Editing a minibinder against a Sel1 repeat protein

The starting design is a 73-residue, three-helix minibinder that lays its second and third helices against a Sel1 repeat-containing protein from Chlorobiaceae. The structures and binding effects described here are all computed; none is measured.

Target: MMKKSVTFFFCLMLFFGTAIADSREKIEETQLKAEQGNAQAQNKLGVFYEIGLGINQDDREAVKWYRLAAEQGYAEAQFNLGEMYEEGRGVQQDKPTAKAWYREACKNGWECGCKKLKLMDDDDCG

Starting design: SKERAEELLKELEKVIEEGVEEGIPPEETLKAVSLLIAAQKDKLSKYELRELLEEAKEIIEEAYKEAEEEEEQ

The binder's first helix brushes the target's hydrophobic N-terminal stretch. Its second runs past target Ile20, Ser23, Ile27 and Phe48 and the loop carrying Leu53 and Gly54, while its third presents basic side chains to target Glu50 and Glu83. Each design is made from the best so far, the incumbent, and compared with it.

1. Ala39→Gly removes a second-helix methyl group that rests on target Ser23. The predicted interaction loses strength against the starting design. Glycine only grazes target Ser23 and Lys26, so the likely cost is a little packing and some helix stability.

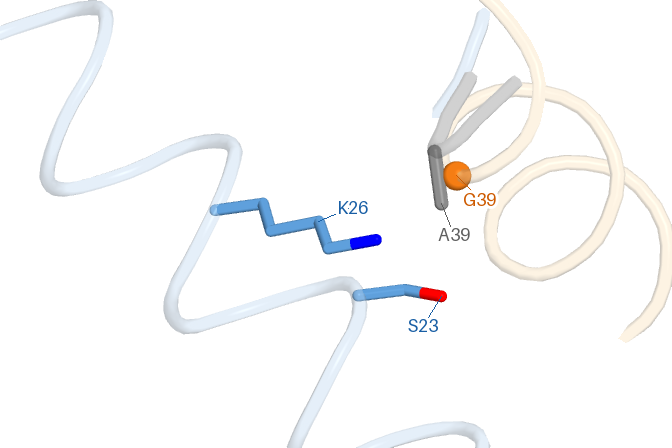
Ala39→Gly beside target Ser23 and Lys26, with the old side chain gray, the new one orange and target residues blue. In every panel, a dashed line is a polar contact in that particular model; a bond that most other predictions lack is treated as absent in the text.

2. Leu35→Pro replaces a second-helix residue lying against target Arg24 and Gly54. Modelled binding is weaker than the incumbent's. Proline touches target Ser23 instead, binder Ser34 loses its hydrogen bond to the target's Gly54 backbone, and binder Ala39 leaves target Ser23. Lacking an amide hydrogen, proline probably distorts the helix.

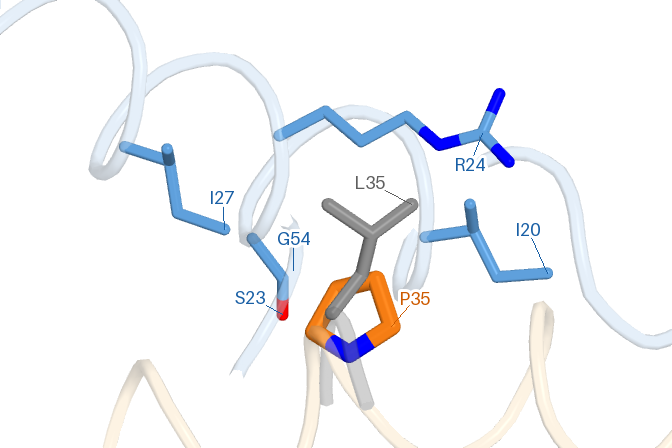
Leu35→Pro with target Ser23, Arg24 and Gly54.

3. Glu22→Arg, Ser34→Asn, Arg50→Tyr and Leu53→Phe come together. On the target, the old residues respectively touch Phe9, hydrogen-bond to Gly54, pair with Glu50 beside Ile51, and contact Ile51 and Leu53. Predicted affinity holds steady. The new arginine meets target Phe15, and the asparagine bonds to the backbone of target Gly52 and Gly54. The tyrosine keeps target Ile51 without the salt bridge, and the phenylalanine keeps only target Leu53. Gains and losses may cancel.

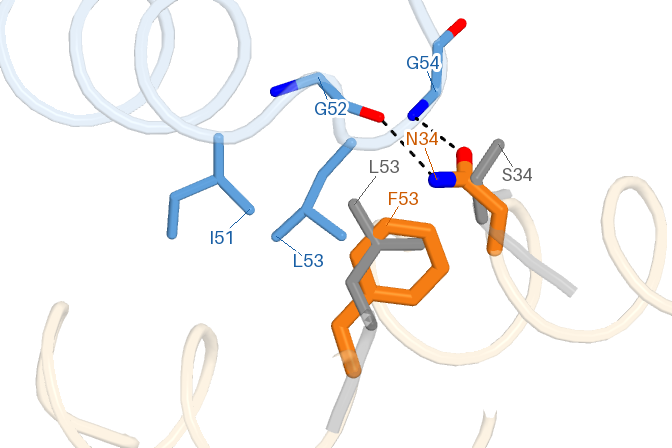
Ser34→Asn and Leu53→Phe with target Ile51, Gly52, Leu53 and Gly54.

4. Leu35→Ile and Lys41→Ala alter the second helix. The leucine contacts target Arg24 and Gly54; the lysine lies across target Lys44, Val47 and Phe48 and pairs with target Glu76. These edits are expected to strengthen the complex, and this design becomes the incumbent. Isoleucine fits against target Ser23, Arg24 and Ile27, while alanine retains target Lys44 and Phe48 without the salt bridge. Better packing could explain it, as could removing a positive charge beside target Lys44.

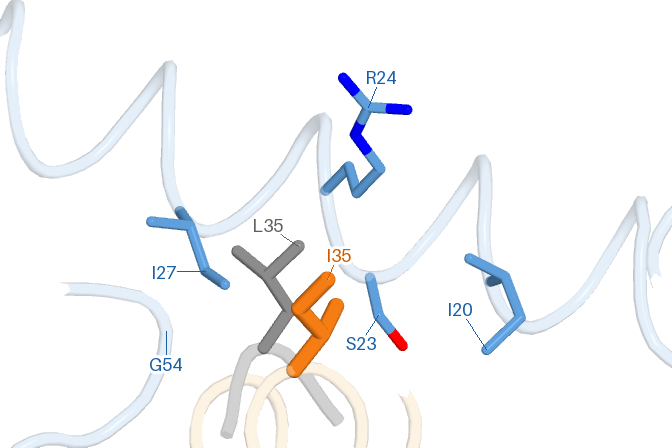
Leu35→Ile with target Ser23, Arg24, Ile27 and Gly54.

5. Ala38→Gly trims a second-helix residue facing target Ile27, Phe48 and Leu53. Engagement is predicted to be enhanced, and the edit is carried forward. Glycine makes only glancing contact with those three, and binder Leu36 loses target Ala19, so the contacts alone do not explain the gain. Perhaps even a methyl group crowds this spot.

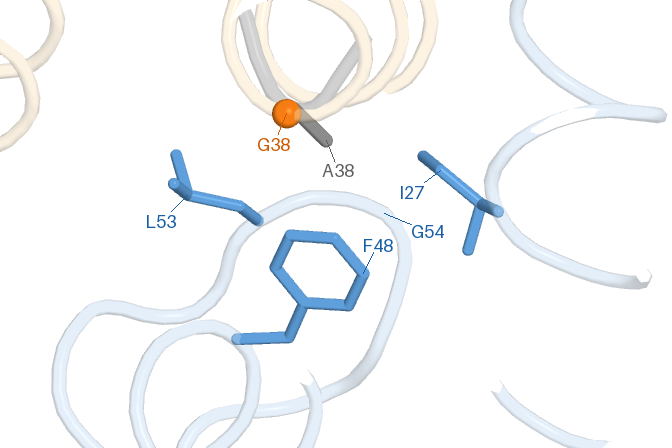
Ala38→Gly facing target Ile27, Phe48 and Leu53.

6. Ala32→Lys, Ser34→Thr, Ile37→Glu and Lys46→Leu change residues that all meet the target. The alanine sits by target Ile20, and the serine and isoleucine hold the target's Leu53 loop. The lysine, on the third helix, forms salt bridges with target Glu50 and Glu83 and a hydrogen bond with target Asn80. In the prediction, this design falls far short of the incumbent. It has no reliable placement, so new contacts cannot be read. Putting charges against hydrophobic residues and removing the lysine's polar network are both plausible causes.

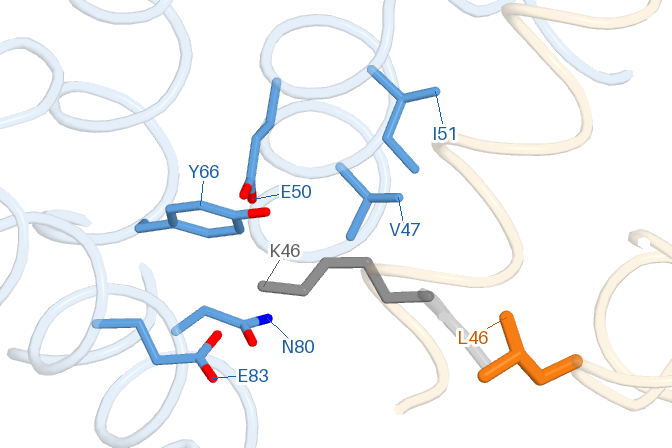
Lys46→Leu, laid onto the earlier design's pose, with target Glu50, Asn80 and Glu83.

7. Glu22→Asn changes a first-helix residue that has no consistent target contact in the incumbent. The computed interaction keeps its strength, and the incumbent stays. Asparagine reaches target Phe15, a peripheral contact that apparently adds little.

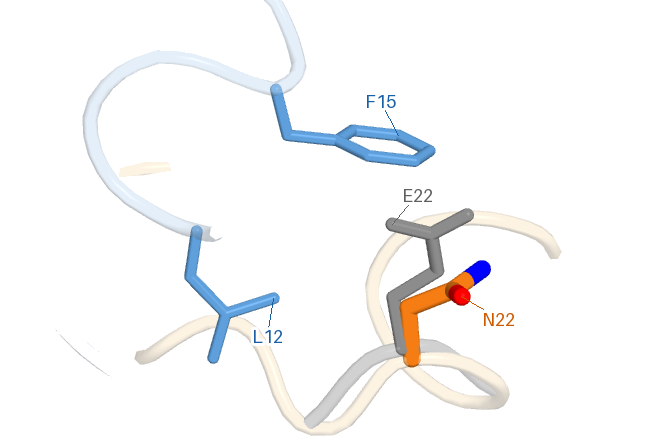
Glu22→Asn near target Leu12 and Phe15, with the old binder laid onto the new pose.

8. Ile37→Val shortens a second-helix side chain resting on target Leu53. Predicted binding is on par with the incumbent's, and the edit is not kept. Valine makes the same contact, suggesting that isoleucine's extra carbon is dispensable.

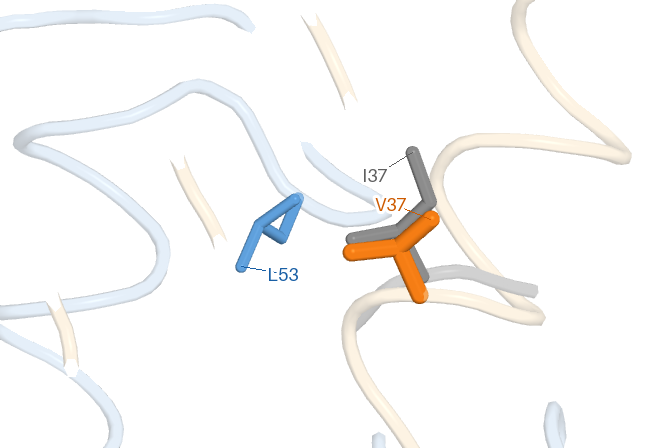
Ile37→Val against target Leu53.

9. Glu18→Lys and Lys46→Glu reverse two charges. The first-helix glutamate has no lasting target contact, whereas the lysine bridges target Glu50 and Glu83. Predicted affinity falls sharply. The binder shifts, and its new Lys18 lies on target Phe15 and Phe16. Binder Glu46 keeps the hydrogen bond to target Asn80 but loses both salt bridges and sits near target Glu76. An acid among acids is the likelier culprit, though it is not tested alone.

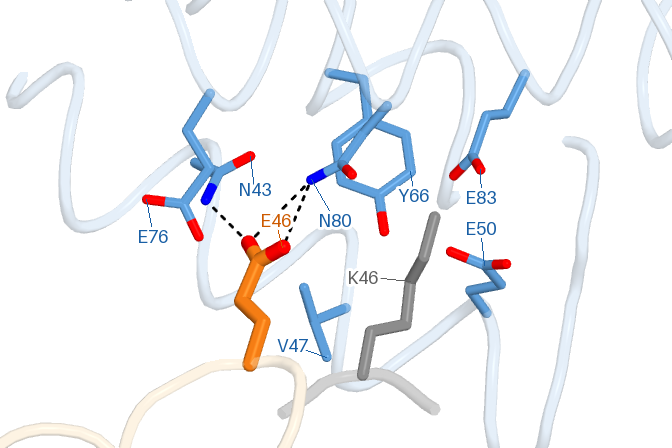
Lys46→Glu among target Glu50, Glu76, Asn80 and Glu83.

10. Gly38→Trp puts a large ring where the binder just skims target Ile27, Phe48 and Leu53. This is expected to weaken the complex greatly. Tryptophan contacts all three, but binder Ser34 loses its bond to target Gly54, and binder Ile35 comes off target Arg24 and Ile27. The ring seems to prop the helix away from its other partners.

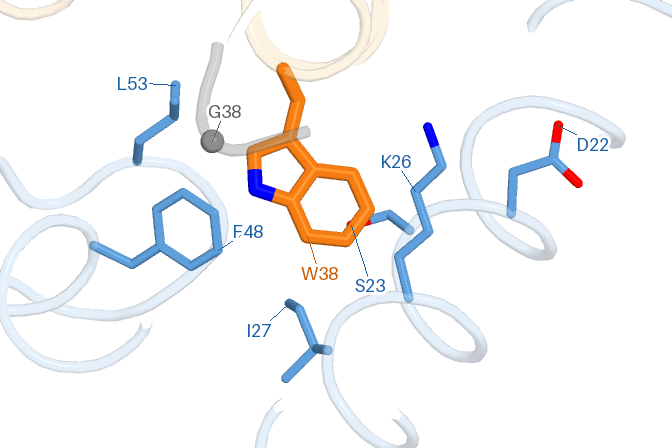
Gly38→Trp with target Ile27, Phe48 and Leu53.

11. Lys14→Gly removes a first-helix side chain with no persistent target contact. Engagement is predicted to be preserved, and the incumbent stands. Glycine finds no partner either, consistent with a position outside the interface.

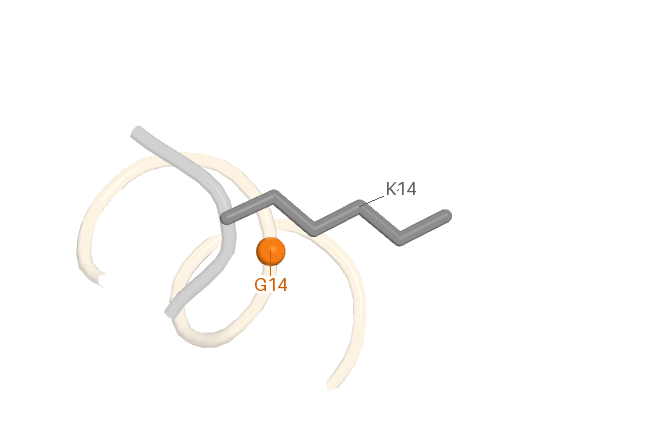
Lys14→Gly, with no target residue close enough to draw.

12. Glu18→Thr, Glu22→Asn, Ala39→Gly and Lys43→Asn are combined. Of the old residues, only the alanine holds the target, touching Ser23 and making a backbone hydrogen bond to Lys26. The modelled design performs like the incumbent, which is retained. Glycine loosens that contact, but the threonine settles on target Phe15 and Phe16, and binder Ile24 and Pro25 reach target Phe8. These additions may offset the cost that Ala39→Gly shows alone in design 1.

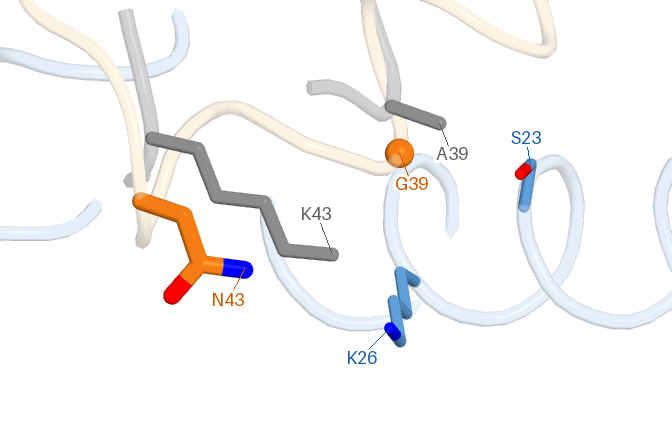
Ala39→Gly and Lys43→Asn with target Ser23 and Lys26.

13. Gly38→Asp and Arg50→Lys replace the glycine over target Ile27, Phe48 and Leu53 and the third-helix arginine paired with target Glu50. The predicted interaction loses much of its strength. Aspartate pairs with target Lys26 and touches target Phe48, but the binder shifts and its Ser34 and Ile35 lose the same contacts as in design 10. The lysine keeps target Ile51 without the salt bridge. The resemblance to tryptophan points to crowding at binder position 38, though both edits may contribute.

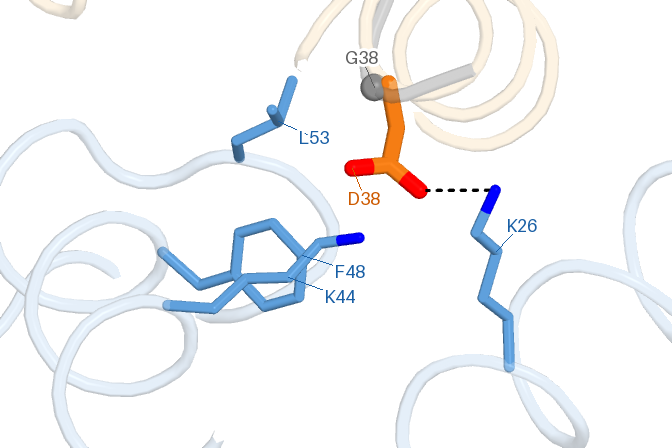
Gly38→Asp near target Lys26, Phe48 and Leu53, with the old binder laid onto the new pose.

14. Lys46→Val and Leu53→Tyr change the third helix, where the lysine engages target Val47, Glu50, Asn80 and Glu83 and the leucine covers target Ile51 and Leu53. Computed binding is weaker than the incumbent's. Tyrosine keeps both of the leucine's partners, but valine holds only target Val47, so the missing salt bridges and hydrogen bond are the probable reason.

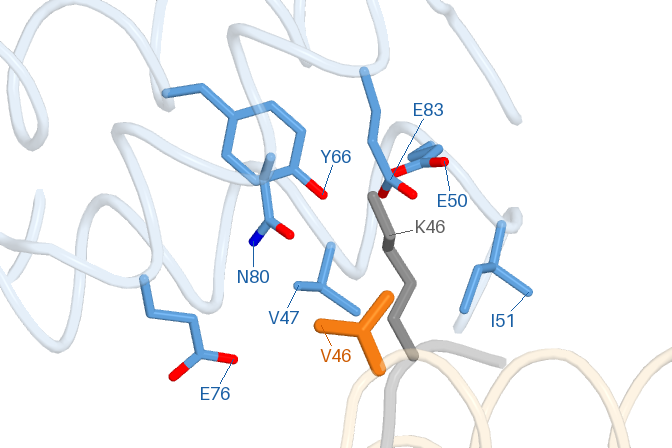
Lys46→Val with target Val47, Glu50, Asn80 and Glu83.

15. Glu22→His, Leu36→Gly, Arg50→Pro and Leu53→Met span all three helices. The glutamate has no regular partner; the others respectively contact target Ile20, Glu50 and Ile51, and Ile51 and Leu53. Predicted affinity drops steeply. Glycine scarcely reaches target Ile20, proline gives up the salt bridge, and methionine loses target Ile51. Since design 3 tolerates losing that bridge, glycine and proline unsettling the two main helices seems a better explanation.

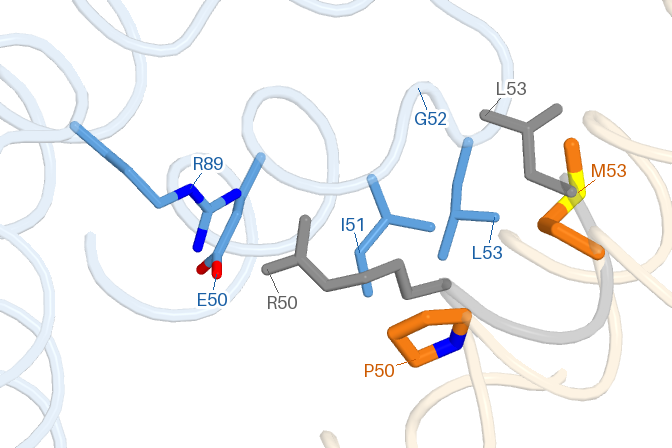
Leu53→Met and Arg50→Pro with target Glu50, Ile51 and Leu53.

16. Glu22→Gln neutralizes a first-helix residue that lacks a stable target contact. The complex is expected to be essentially unchanged, and the incumbent remains. Glutamine also stays free of the target, so charge here appears to matter little.

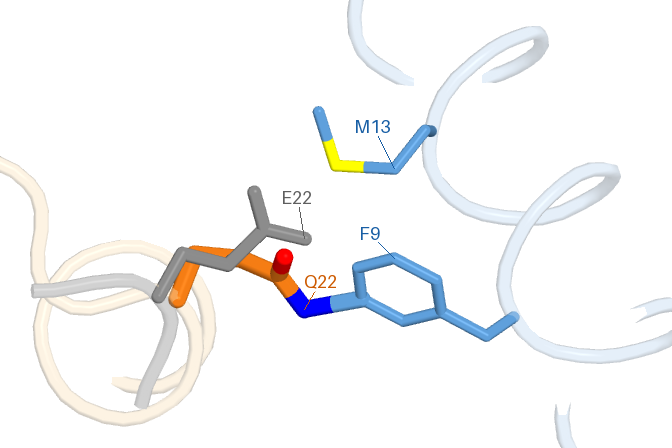
Glu22→Gln with target Phe9 and Met13.

17. Glu11→Phe, Lys43→Asn, Leu44→Phe and Leu53→Phe are made together. Among the old residues, only binder Leu53 consistently meets the target, at Ile51 and Leu53. Predicted engagement is enhanced, making this the incumbent. Binder Phe11 lands on target Phe16, as does binder Glu18, and binder Phe53 keeps both of the leucine's partners; the other two new residues make no sustained contact. Added aromatic packing is a reasonable explanation, but no single edit can be credited.

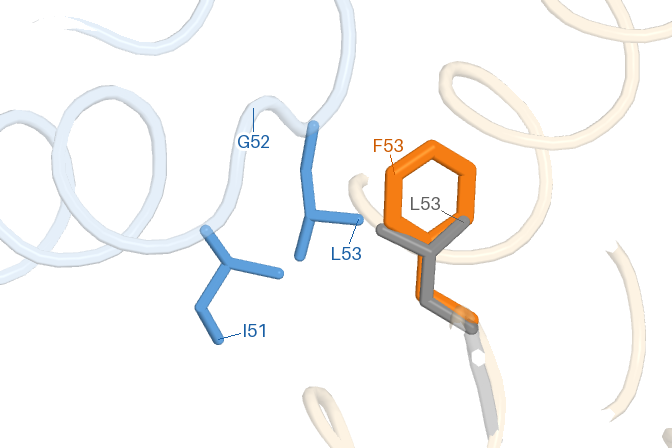
Leu53→Phe with target Ile51, Gly52 and Leu53.

Design 17 is the best overall, with a confidently modelled interface and predicted binding far better than the start's. It carries Glu11→Phe, Leu35→Ile, Ala38→Gly, Lys41→Ala, Lys43→Asn, Leu44→Phe and Leu53→Phe.

Final design: SKERAEELLKFLEKVIEEGVEEGIPPEETLKAVSILIGAQADNFSKYELRELFEEAKEIIEEAYKEAEEEEEQ

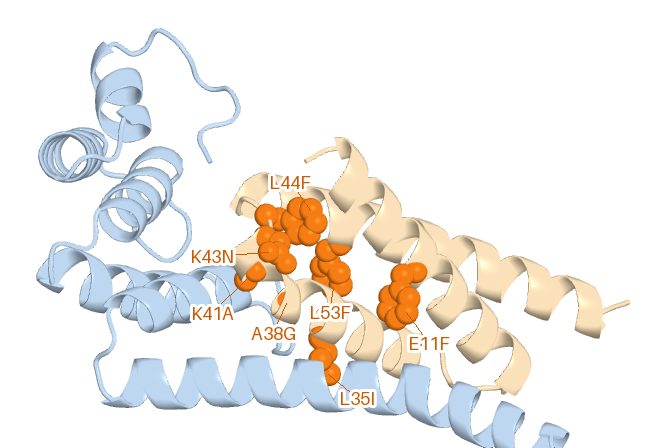
The whole final complex, target pale blue and binder pale orange, with side chains that differ from the start as orange spheres.

Against this target, the predictions favor a close-lying second helix with glycine at binder position 38, opposite target Ile27, Phe48 and Leu53. Around it, the binder does well with a small hydrogen-bonding residue at 34 for the target's Gly54 backbone, isoleucine at 35, isoleucine or valine at 37, and alanine at 39 and 41.

On the third helix they favor binder Lys46 between target Glu50, Asn80 and Glu83; every design replacing it fares worse, though always with other edits present. Leucine or phenylalanine at binder position 53 covers target Ile51 and Leu53, while binder Arg50's salt bridge looks less essential. On the first helix, an aromatic at 11 may help by meeting target Phe16, and positions 14 and 22 are tolerant. The predictions disfavor bulk or an acid at binder position 38, an acidic or hydrophobic residue at 46, and proline within either main interface helix.